# Mutating an antibody Fv against an Lrp/AsnC family regulator

The target is an Lrp/AsnC family transcriptional regulator from Pseudomonadota.

Target sequence: MQNLEDSGVITKRVALLDPDKLNIGVTVFVRIKTNQHTYEWLDNFAKGIEKIDEVIELYRMSGDIDYLLRVVVPDIQGFDAVYKRLISIADLADVSSNFAMEKIKYTTKLPLNYAG

Starting Fv, with heavy (HC) and light (LC) chains each numbered sequentially: VH: EVQLVESGGGLVQPGGSLRLSCAASGFNFSLFGMNWVRQAPGKGLEWVGEIESKHFSYTTHYAESVKGRFTISRDDSKNSLYLQMNSLKTEDTAVYYCAREPPIGGNDPDNPNFEAPWGQGTTVTVSS VL: DIVMTQTPLSLSVTPGQPASISCKSSQSLAYNDDITLLNWVLQKPGQSPQRLIYEASNRDSGVPDRFSGSGSGTDFTLKISRVEAEDVGVYYCMQSLGLLTFGQGTKLEIK

Backbone model:
Amino acid sequence: MQNLEDSGVITKRVALLDPDKLNIGVTVFVRIKTNQHTYEWLDNFAKGIEKIDEVIELYRMSGDIDYLLRVVVPDIQGFDAVYKRLISIADLADVSSNFAMEKIKYTTKLPLNYAG
Amino acid sequence: EVQLVESGGGLVQPGGSLRLSCAASGFNFSLFGMNWVRQAPGKGLEWVGEIESKHFSYTTHYAESVKGRFTISRDDSKNSLYLQMNSLKTEDTAVYYCAREPPIGGNDPDNPNFEAPWGQGTTVTVSS
Amino acid sequence: DIVMTQTPLSLSVTPGQPASISCKSSQSLAYNDDITLLNWVLQKPGQSPQRLIYEASNRDSGVPDRFSGSGSGTDFTLKISRVEAEDVGVYYCMQSLGLLTFGQGTKLEIK
């Protein structure tokens, strides 16, 4: 463990928590399109997202959407609150949301065999 | 420019029906919930009802005074909000405003998505 | 429903003098530790309502700095440091934490 931390392969040590016991068992994937493609716009958007604890992942995407968020909430009312905050951060061309109906596979266990 | 424009008001007899429209422009209408608010002559503002965005399946909520008589709908392809008013009473006489749902957590007053637009209102008179 | 109570319901103010309007809610309007969903709305004579203050204390774009909002939880105040003739109208507090509700309104007049 010490050698992996010294090399930076181990970045952090965290507890794995049960989201159902924290009342955040609902996952929503939010897809965002923007007409604004500057780094200044992205910096402002990212800073606004950092203030929303329910948004646990943000990715800049290739293809038909520009950004993907993973949002965790207790229910639809909880997502309504997050959604209203999302649309106020920056000028967005479109927002679409998909509720994860079933978690079939989820793991933080990274594959180690590609480290050569 | 963000704008809301109501239309469809007029004179109607008690028990009659009327349909109001609200045309939206200058923002992405489909992202926002919308409200109807009314003001009787010489009185204060009274919330009538709301319709949520497509993300919440266009769910509607109504004030108790209008529940069962009024229906809110929207057509995102036309950037339009509607209020269908049935079984009208003299107490429904008011100026009717549409208003965009207030945003949360904005810190840039120049952001169009943070504005709080109200329409100019349309007058409904219910009398015999 | 969240009940909003304004006092006073009417104000008559000499131009240049301050004015203060109180609004109390039947429950806390805190959305979280940083955000309180209390708004102040002005309806000038013959006009539609317009927002002056959002989130208890922030002035909307174009609102003069003589207007200030304060308060938290259930108790809120709108102050006008120097009333001008153009400030005439009816002031409403409005909460947006739940289904929208309004105070009764405070009519501001110049004496």

All structures and changes in binding described here are computed predictions, and none has been checked by experiment.

## HC E52Q

What happens when HC Glu52, in CDR-H2, becomes glutamine?

Predicted affinity is about the same, so the starting design remains the reference, the best design so far. The mutation removes a negative charge near target Asp80, but the salt bridge from HC Lys54 to target Asp94 also disappears. The two effects may cancel.

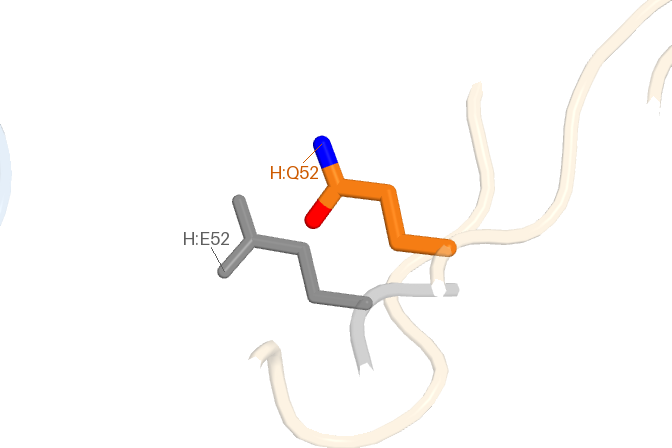
HC E52Q, with the old side chain gray and the new one orange; target residues, blue in the close-ups, are too distant to appear here. Dashes in these pictures mark polar contacts in a single prediction; only those that persist from model to model count as bonds in the text.

## HC N28S, L31I, S53N and G105Q

How does a variant fare with mutations in all three HC loops?

It is far less likely to bind, by the model, and is dropped. In the reference, HC Asn28 hydrogen-bonds to the backbone of target Ala93, and HC Leu31 rests against target Val95 while its backbone bonds to target Tyr83. HC Ser53 and Gly105 only graze the target. The variant cannot be placed reliably, so its contacts are unknown and no single mutation can be blamed.

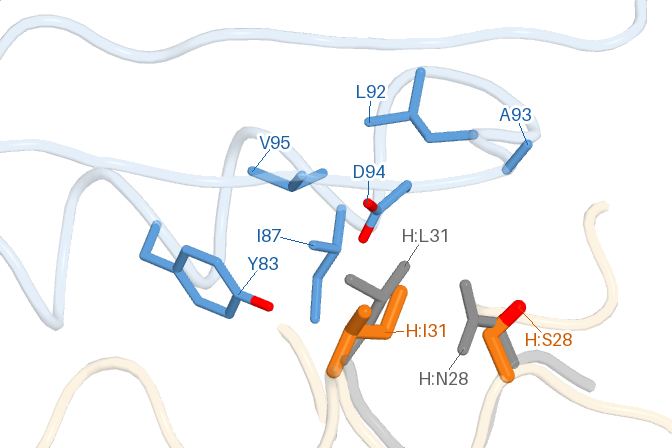
HC L31I and N28S, with target Tyr83, Ala93 and Val95.

## HC L31V

What if HC Leu31 alone changes, this time to valine?

Predicted affinity is lower, and leucine stays. Again there is no trustworthy model of the complex. Valine is shorter and branches closer to the backbone, so it may fail to reach target Val95 or may disturb the backbone hydrogen bond to target Tyr83.

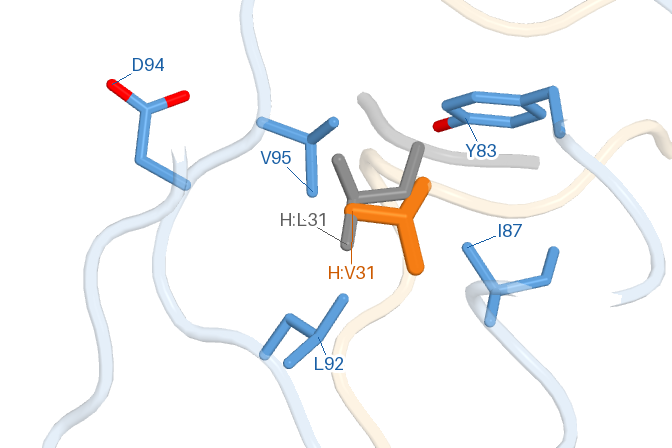
HC L31V, with target Tyr83, Leu92 and Val95.

## HC H55P

What does proline do in place of HC His55 in CDR-H2?

It gives higher predicted affinity, and this variant becomes the reference. Histidine hydrogen-bonds to target Tyr83 and the backbone of target Val95. Proline gives up those bonds and the packing against target Ser96, but still lies against target Tyr83 and Val95, and its backbone bonds to target Ser97. Elsewhere, HC Pro103 settles against target Ser88. The rigid ring at HC 55 may hold the loop in a shape that suits the target's strand.

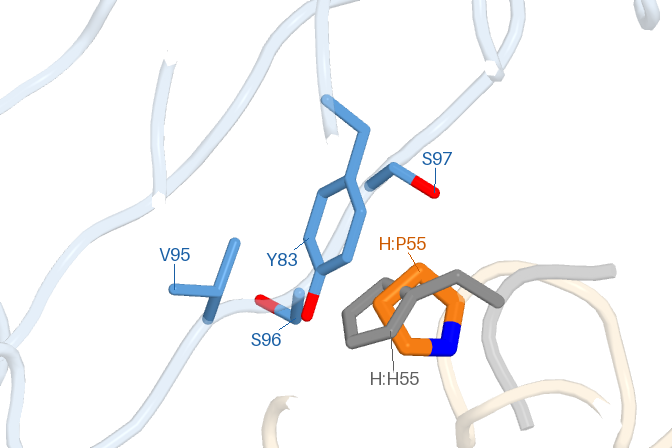
HC H55P, with target Tyr83, Val95, Ser96 and Ser97.

## HC N111D

Does a negative charge at HC Asn111, in CDR-H3, make a difference?

Predicted affinity hardly moves, and the reference stands. Asparagine in the reference and aspartate in the variant both just brush target Ser88, so the charge seems to have no partner.

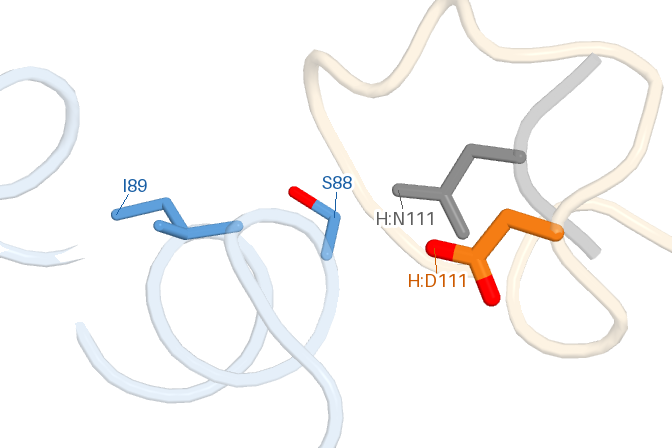
HC N111D, with target Ser88 and Ile89.

## HC S30G

What follows from removing the side chain of HC Ser30?

The variant is about as likely to bind, by the model, and is not kept. A glancing contact with target Ala93 goes, while HC Pro55 gains packing against target Ser96. The serine appears to contribute little.

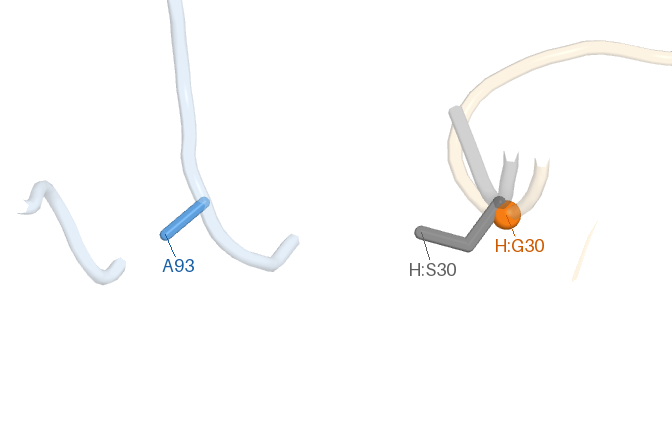
HC S30G, with target Ala93.

## HC F32Y, I104L, N113D and F114R

How do two conservative mutations and two new charges combine?

They leave predicted affinity roughly level, and none is carried forward. HC Tyr32 meets target Ile87 as phenylalanine does. HC Leu104 keeps the packing against target Ala81 and Lys84, loses target Arg85, and makes its backbone hydrogen bond to target Lys84 instead of Ser88. HC Asp113 loses the bond to the backbone of target Ile87, and HC 114 has no lasting contact with either side chain. The preserved packing along the helix may explain the tolerance.

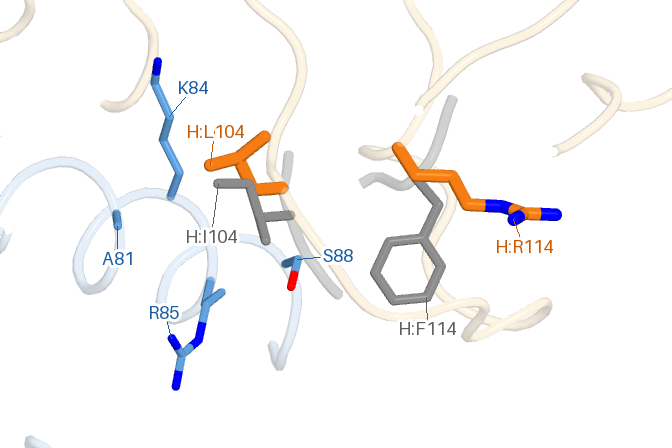
HC I104L and F114R, with target Ala81, Lys84, Arg85 and Ser88.

## HC G106L

What does leucine do in place of HC Gly106?

By the model, binding is about as likely as before, so glycine stays. Glycine skims target Ser88, whereas leucine makes no persistent contact. The added hydrophobic bulk apparently finds no target surface to cover.

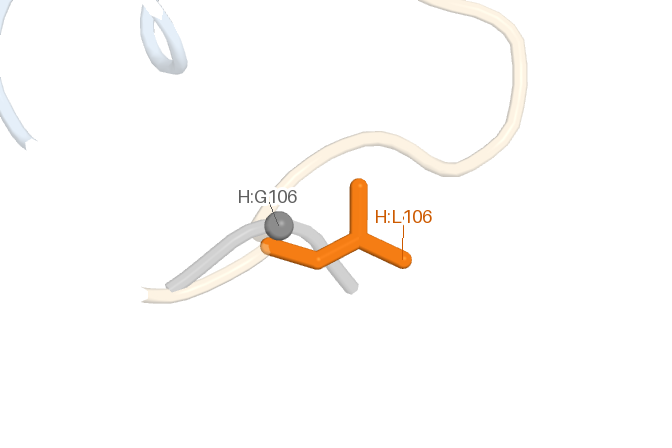
HC G106L, with no target residue near enough to be shown.

## HC G33H

And what does histidine do in place of HC Gly33, in CDR-H1?

Predicted affinity is higher, making this the new reference. Glycine has no stable contact, but histidine hydrogen-bonds to target Asp80 and lies against target Tyr83. A polar ring plausibly suits this spot, where an acid adjoins an aromatic residue.

The neighbours adjust too. HC Ser53 now bonds to target Tyr83, HC Pro55 reaches target Ser96, and HC Glu101 is no longer near the like charge of target Asp80, although HC Pro103 loses its packing against target Ser88.

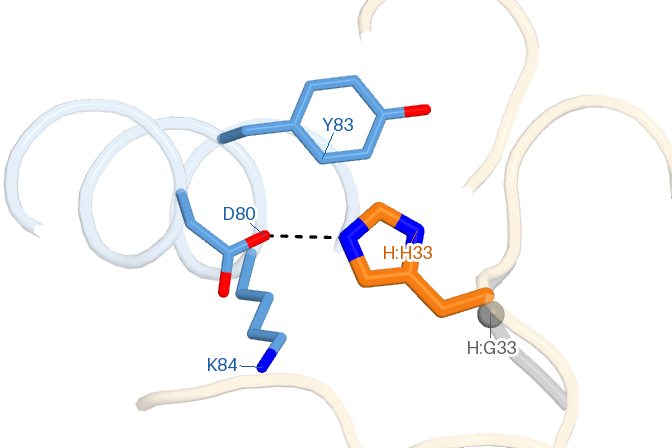
HC G33H, with target Asp80, Tyr83 and Lys84.

## HC P55Y

How does tyrosine compare with proline at HC 55?

The two are about equal in predicted affinity, and proline is retained. Tyrosine covers the same target Tyr83, Val95 and Ser96, adding packing and a hydrogen bond with target Asp94. However, the backbone bond to target Ser97 goes, as do the contacts of HC Asn28, Leu31 and Lys54 with target Ala93, Leu92 and Asp94, respectively. The larger ring seems to gain at its neighbours' expense.

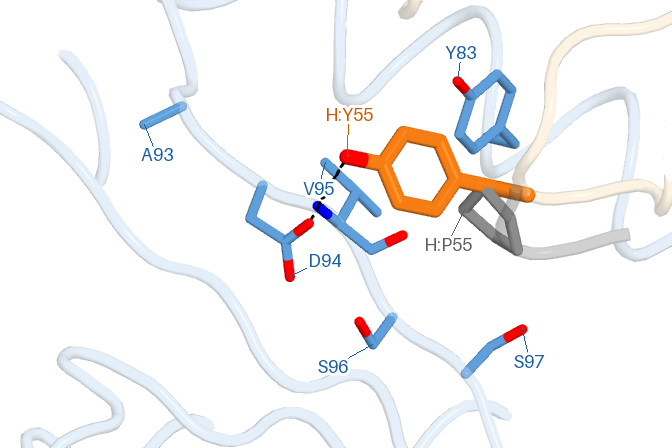
HC P55Y, with target Tyr83 and the strand from Ala93 to Ser97.

## HC S30D, L31S, F56I and I104T

What comes of adding an acid while making three hydrophobic residues smaller?

Predicted affinity is far lower, and the reference is unchanged. HC Asp30 sits near the like charge of target Asp94. HC Ser31 keeps the backbone bond to target Tyr83 but loses the packing against target Leu92 and Val95. HC Thr104 still touches target Lys84, but loses target Ala81 and Arg85 and isoleucine's backbone hydrogen bonds. HC Ile56 keeps all of phenylalanine's partners. Lost packing and repulsion are likely causes, though their shares cannot be separated.

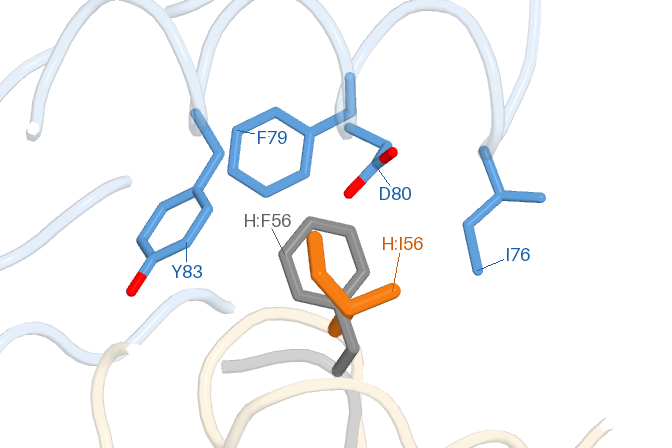
HC F56I, with target Ile76, Phe79, Asp80 and Tyr83.

## HC K54R and E101P, LC Y31V and L97I

What is the effect of these mutations across both chains?

The model makes this variant less likely to bind, so it is set aside. HC Arg54 preserves the salt bridge with target Asp94, but HC Pro101 loses glutamate's salt bridge and packing with target Lys84. LC Tyr31 lies against target Ala81 and Arg85, whereas valine scarcely reaches the alanine. LC Ile97 loses only a faint contact with target Gln77.

HC Pro55 also slips off target Val95 and Ser96. New packing by HC Leu31 and LC Ile35, and relief of the repulsion at HC Glu52, apparently do not compensate. HC E101P and LC Y31V are plausible causes, but neither is tested alone.

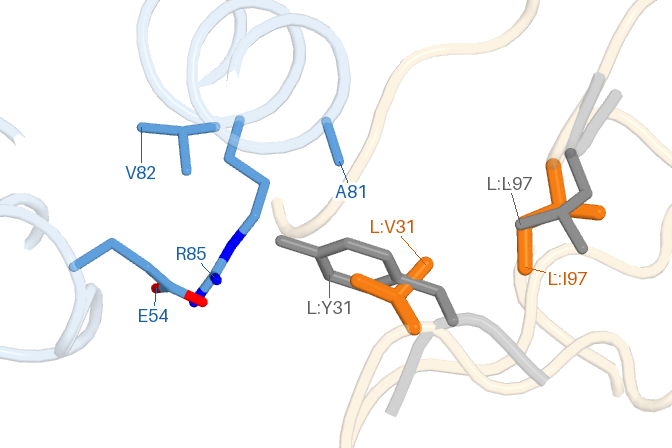
LC Y31V and L97I, with target Ala81, Val82 and Arg85.

## HC F32L, S53A and I104L, LC Y31R

How does arginine at LC 31 fare alongside three aliphatic replacements in the HC?

The variant has lower predicted affinity and is not kept. HC Leu32 only grazes target Ile87, where phenylalanine fits closely, and HC Ala53 lacks the hydroxyl that bonds to target Tyr83. HC Leu104 retains only packing against target Lys84. LC Arg31 still meets target Ala81 but brings a positive charge near target Arg85. Any of these may contribute, and together they seem to outweigh the loss of repulsion between HC Glu52 and target Asp80.

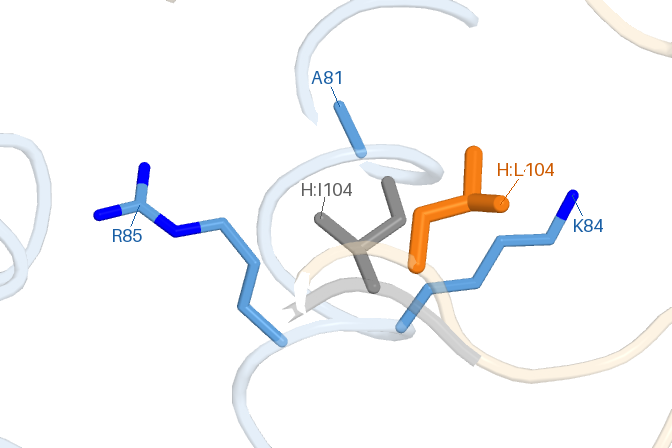
HC I104L, with target Ala81, Lys84 and Arg85.

## LC G98T

What happens when LC Gly98, in CDR-L3, becomes threonine?

Predicted affinity is essentially unchanged, and so is the reference. Where glycine has no steady partner, threonine hydrogen-bonds to target Gln77, and HC Pro103 regains packing against target Ser88. These gains do not explain the level result, though a bond at the rim may simply replace one to water.

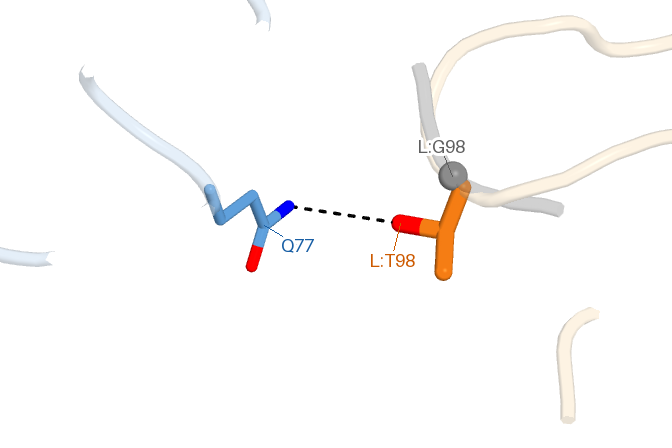
LC G98T, with target Gln77.

## HC E52Q, D108N and F114N, LC G98T

What if HC E52Q and LC G98T return together with two asparagines in CDR-H3?

This variant is more likely to bind, by the model, and becomes the reference with all four mutations. HC Gln52 lightly touches target Asp80 without repelling it, although HC Glu101 is again near that acid. HC 108 stays clear of the target, HC 114 still only brushes target Ser88, and LC Thr98 skims target Gln77. HC Pro103 gains packing against target Ser88.

The contacts explain little here. Shedding negative charge may help beside target Asp80, but HC E52Q and LC G98T each make no clear difference alone, so the credit belongs to the set.

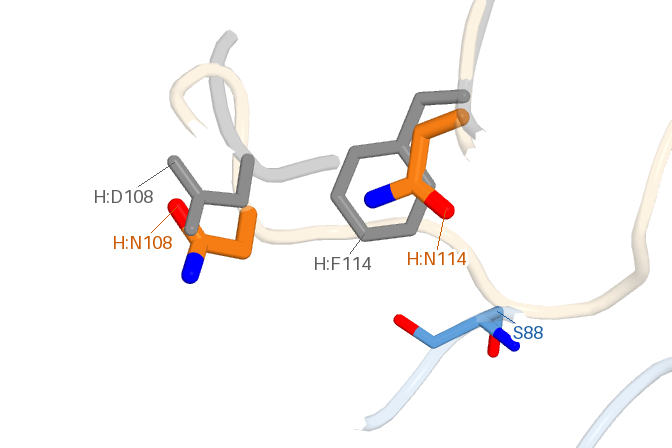
HC F114N and D108N, with target Ser88.

## HC F56K

What does lysine do in place of HC Phe56, in CDR-H2?

Predicted affinity is much lower, so phenylalanine stays. Lysine forms a salt bridge with target Asp80 and still lies along target Phe79 and Tyr83, but loses target Ile76. HC Lys54 also loses its bridge to target Asp94, and HC Glu101 its packing against target Lys84. This largely hydrophobic patch probably suits a nonpolar side chain better than a charge, even a paired one.

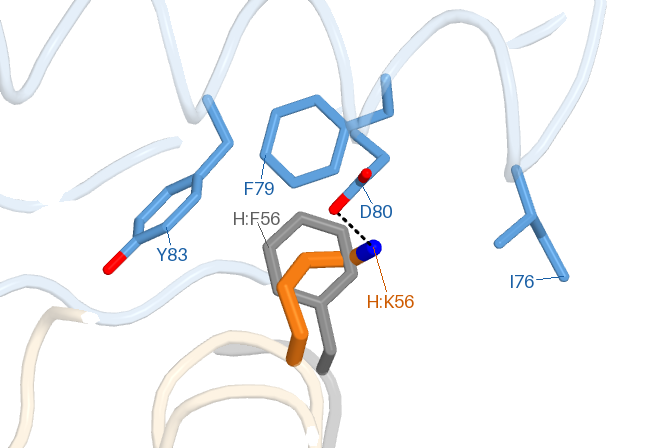
HC F56K, with target Ile76, Phe79, Asp80 and Tyr83.

## LC N32D

How does the design respond to aspartate at LC Asn32, in CDR-L1?

Its predicted affinity is about the same, and the mutation is not adopted. A slight contact with target Arg85 becomes a salt bridge, but LC Tyr31 stops packing against that arginine. One interaction seems to replace the other.

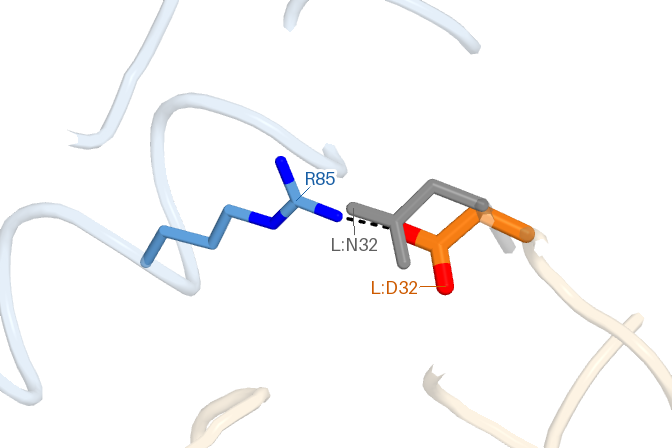
LC N32D, with target Arg85.

## The resulting design

The best design carries HC G33H, E52Q, H55P, D108N and F114N, plus LC G98T. Its predicted affinity is far higher than that of the starting design, and its interface is modelled with moderate confidence.

Final sequence: VH: EVQLVESGGGLVQPGGSLRLSCAASGFNFSLFHMNWVRQAPGKGLEWVGEIQSKPFSYTTHYAESVKGRFTISRDDSKNSLYLQMNSLKTEDTAVYYCAREPPIGGNNPDNPNNEAPWGQGTTVTVSS VL: DIVMTQTPLSLSVTPGQPASISCKSSQSLAYNDDITLLNWVLQKPGQSPQRLIYEASNRDSGVPDRFSGSGSGTDFTLKISRVEAEDVGVYYCMQSLTLLTFGQGTKLEIK

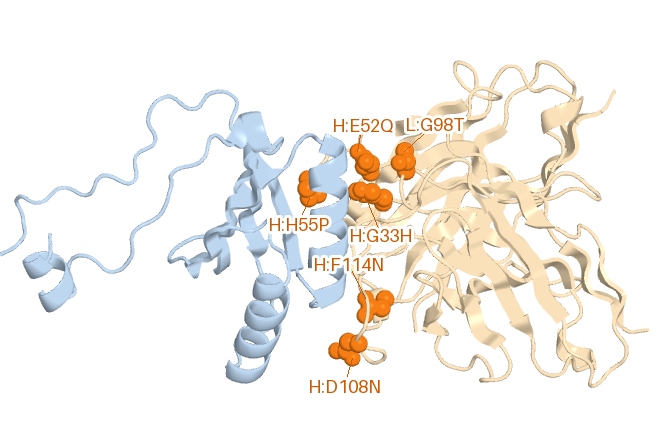
The whole final complex, with the target pale blue, the binder pale orange and side chains that differ from the start as orange spheres.

## What this target wants from a binder

The predictions favor a binder that covers the target's helix from Ile76 to Ser88 and the neighbouring strand, centred on target Tyr83. Around that tyrosine they favor leucine at HC 31, a polar ring at HC 33 that also bonds to target Asp80, proline or tyrosine at HC 55, and a large hydrophobic residue at HC 56. Single mutations support each of these choices.

Other preferences rest on modelled contacts and combined mutations, so they are less certain. They include a positive charge at HC 54 for target Asp94, an acid at HC 101 for target Lys84, and hydrogen-bonding side chains at HC 28 and 53. Along the helix, aromatic rings at HC 32 and LC 31 and a bulky aliphatic residue at HC 104 supply the packing.

The predictions argue against shortening HC Leu31 or putting lysine at HC 56 and, more tentatively, against placing like charges beside target Asp94 or Arg85. They give little reward for a new hydrogen bond or salt bridge that displaces existing contacts.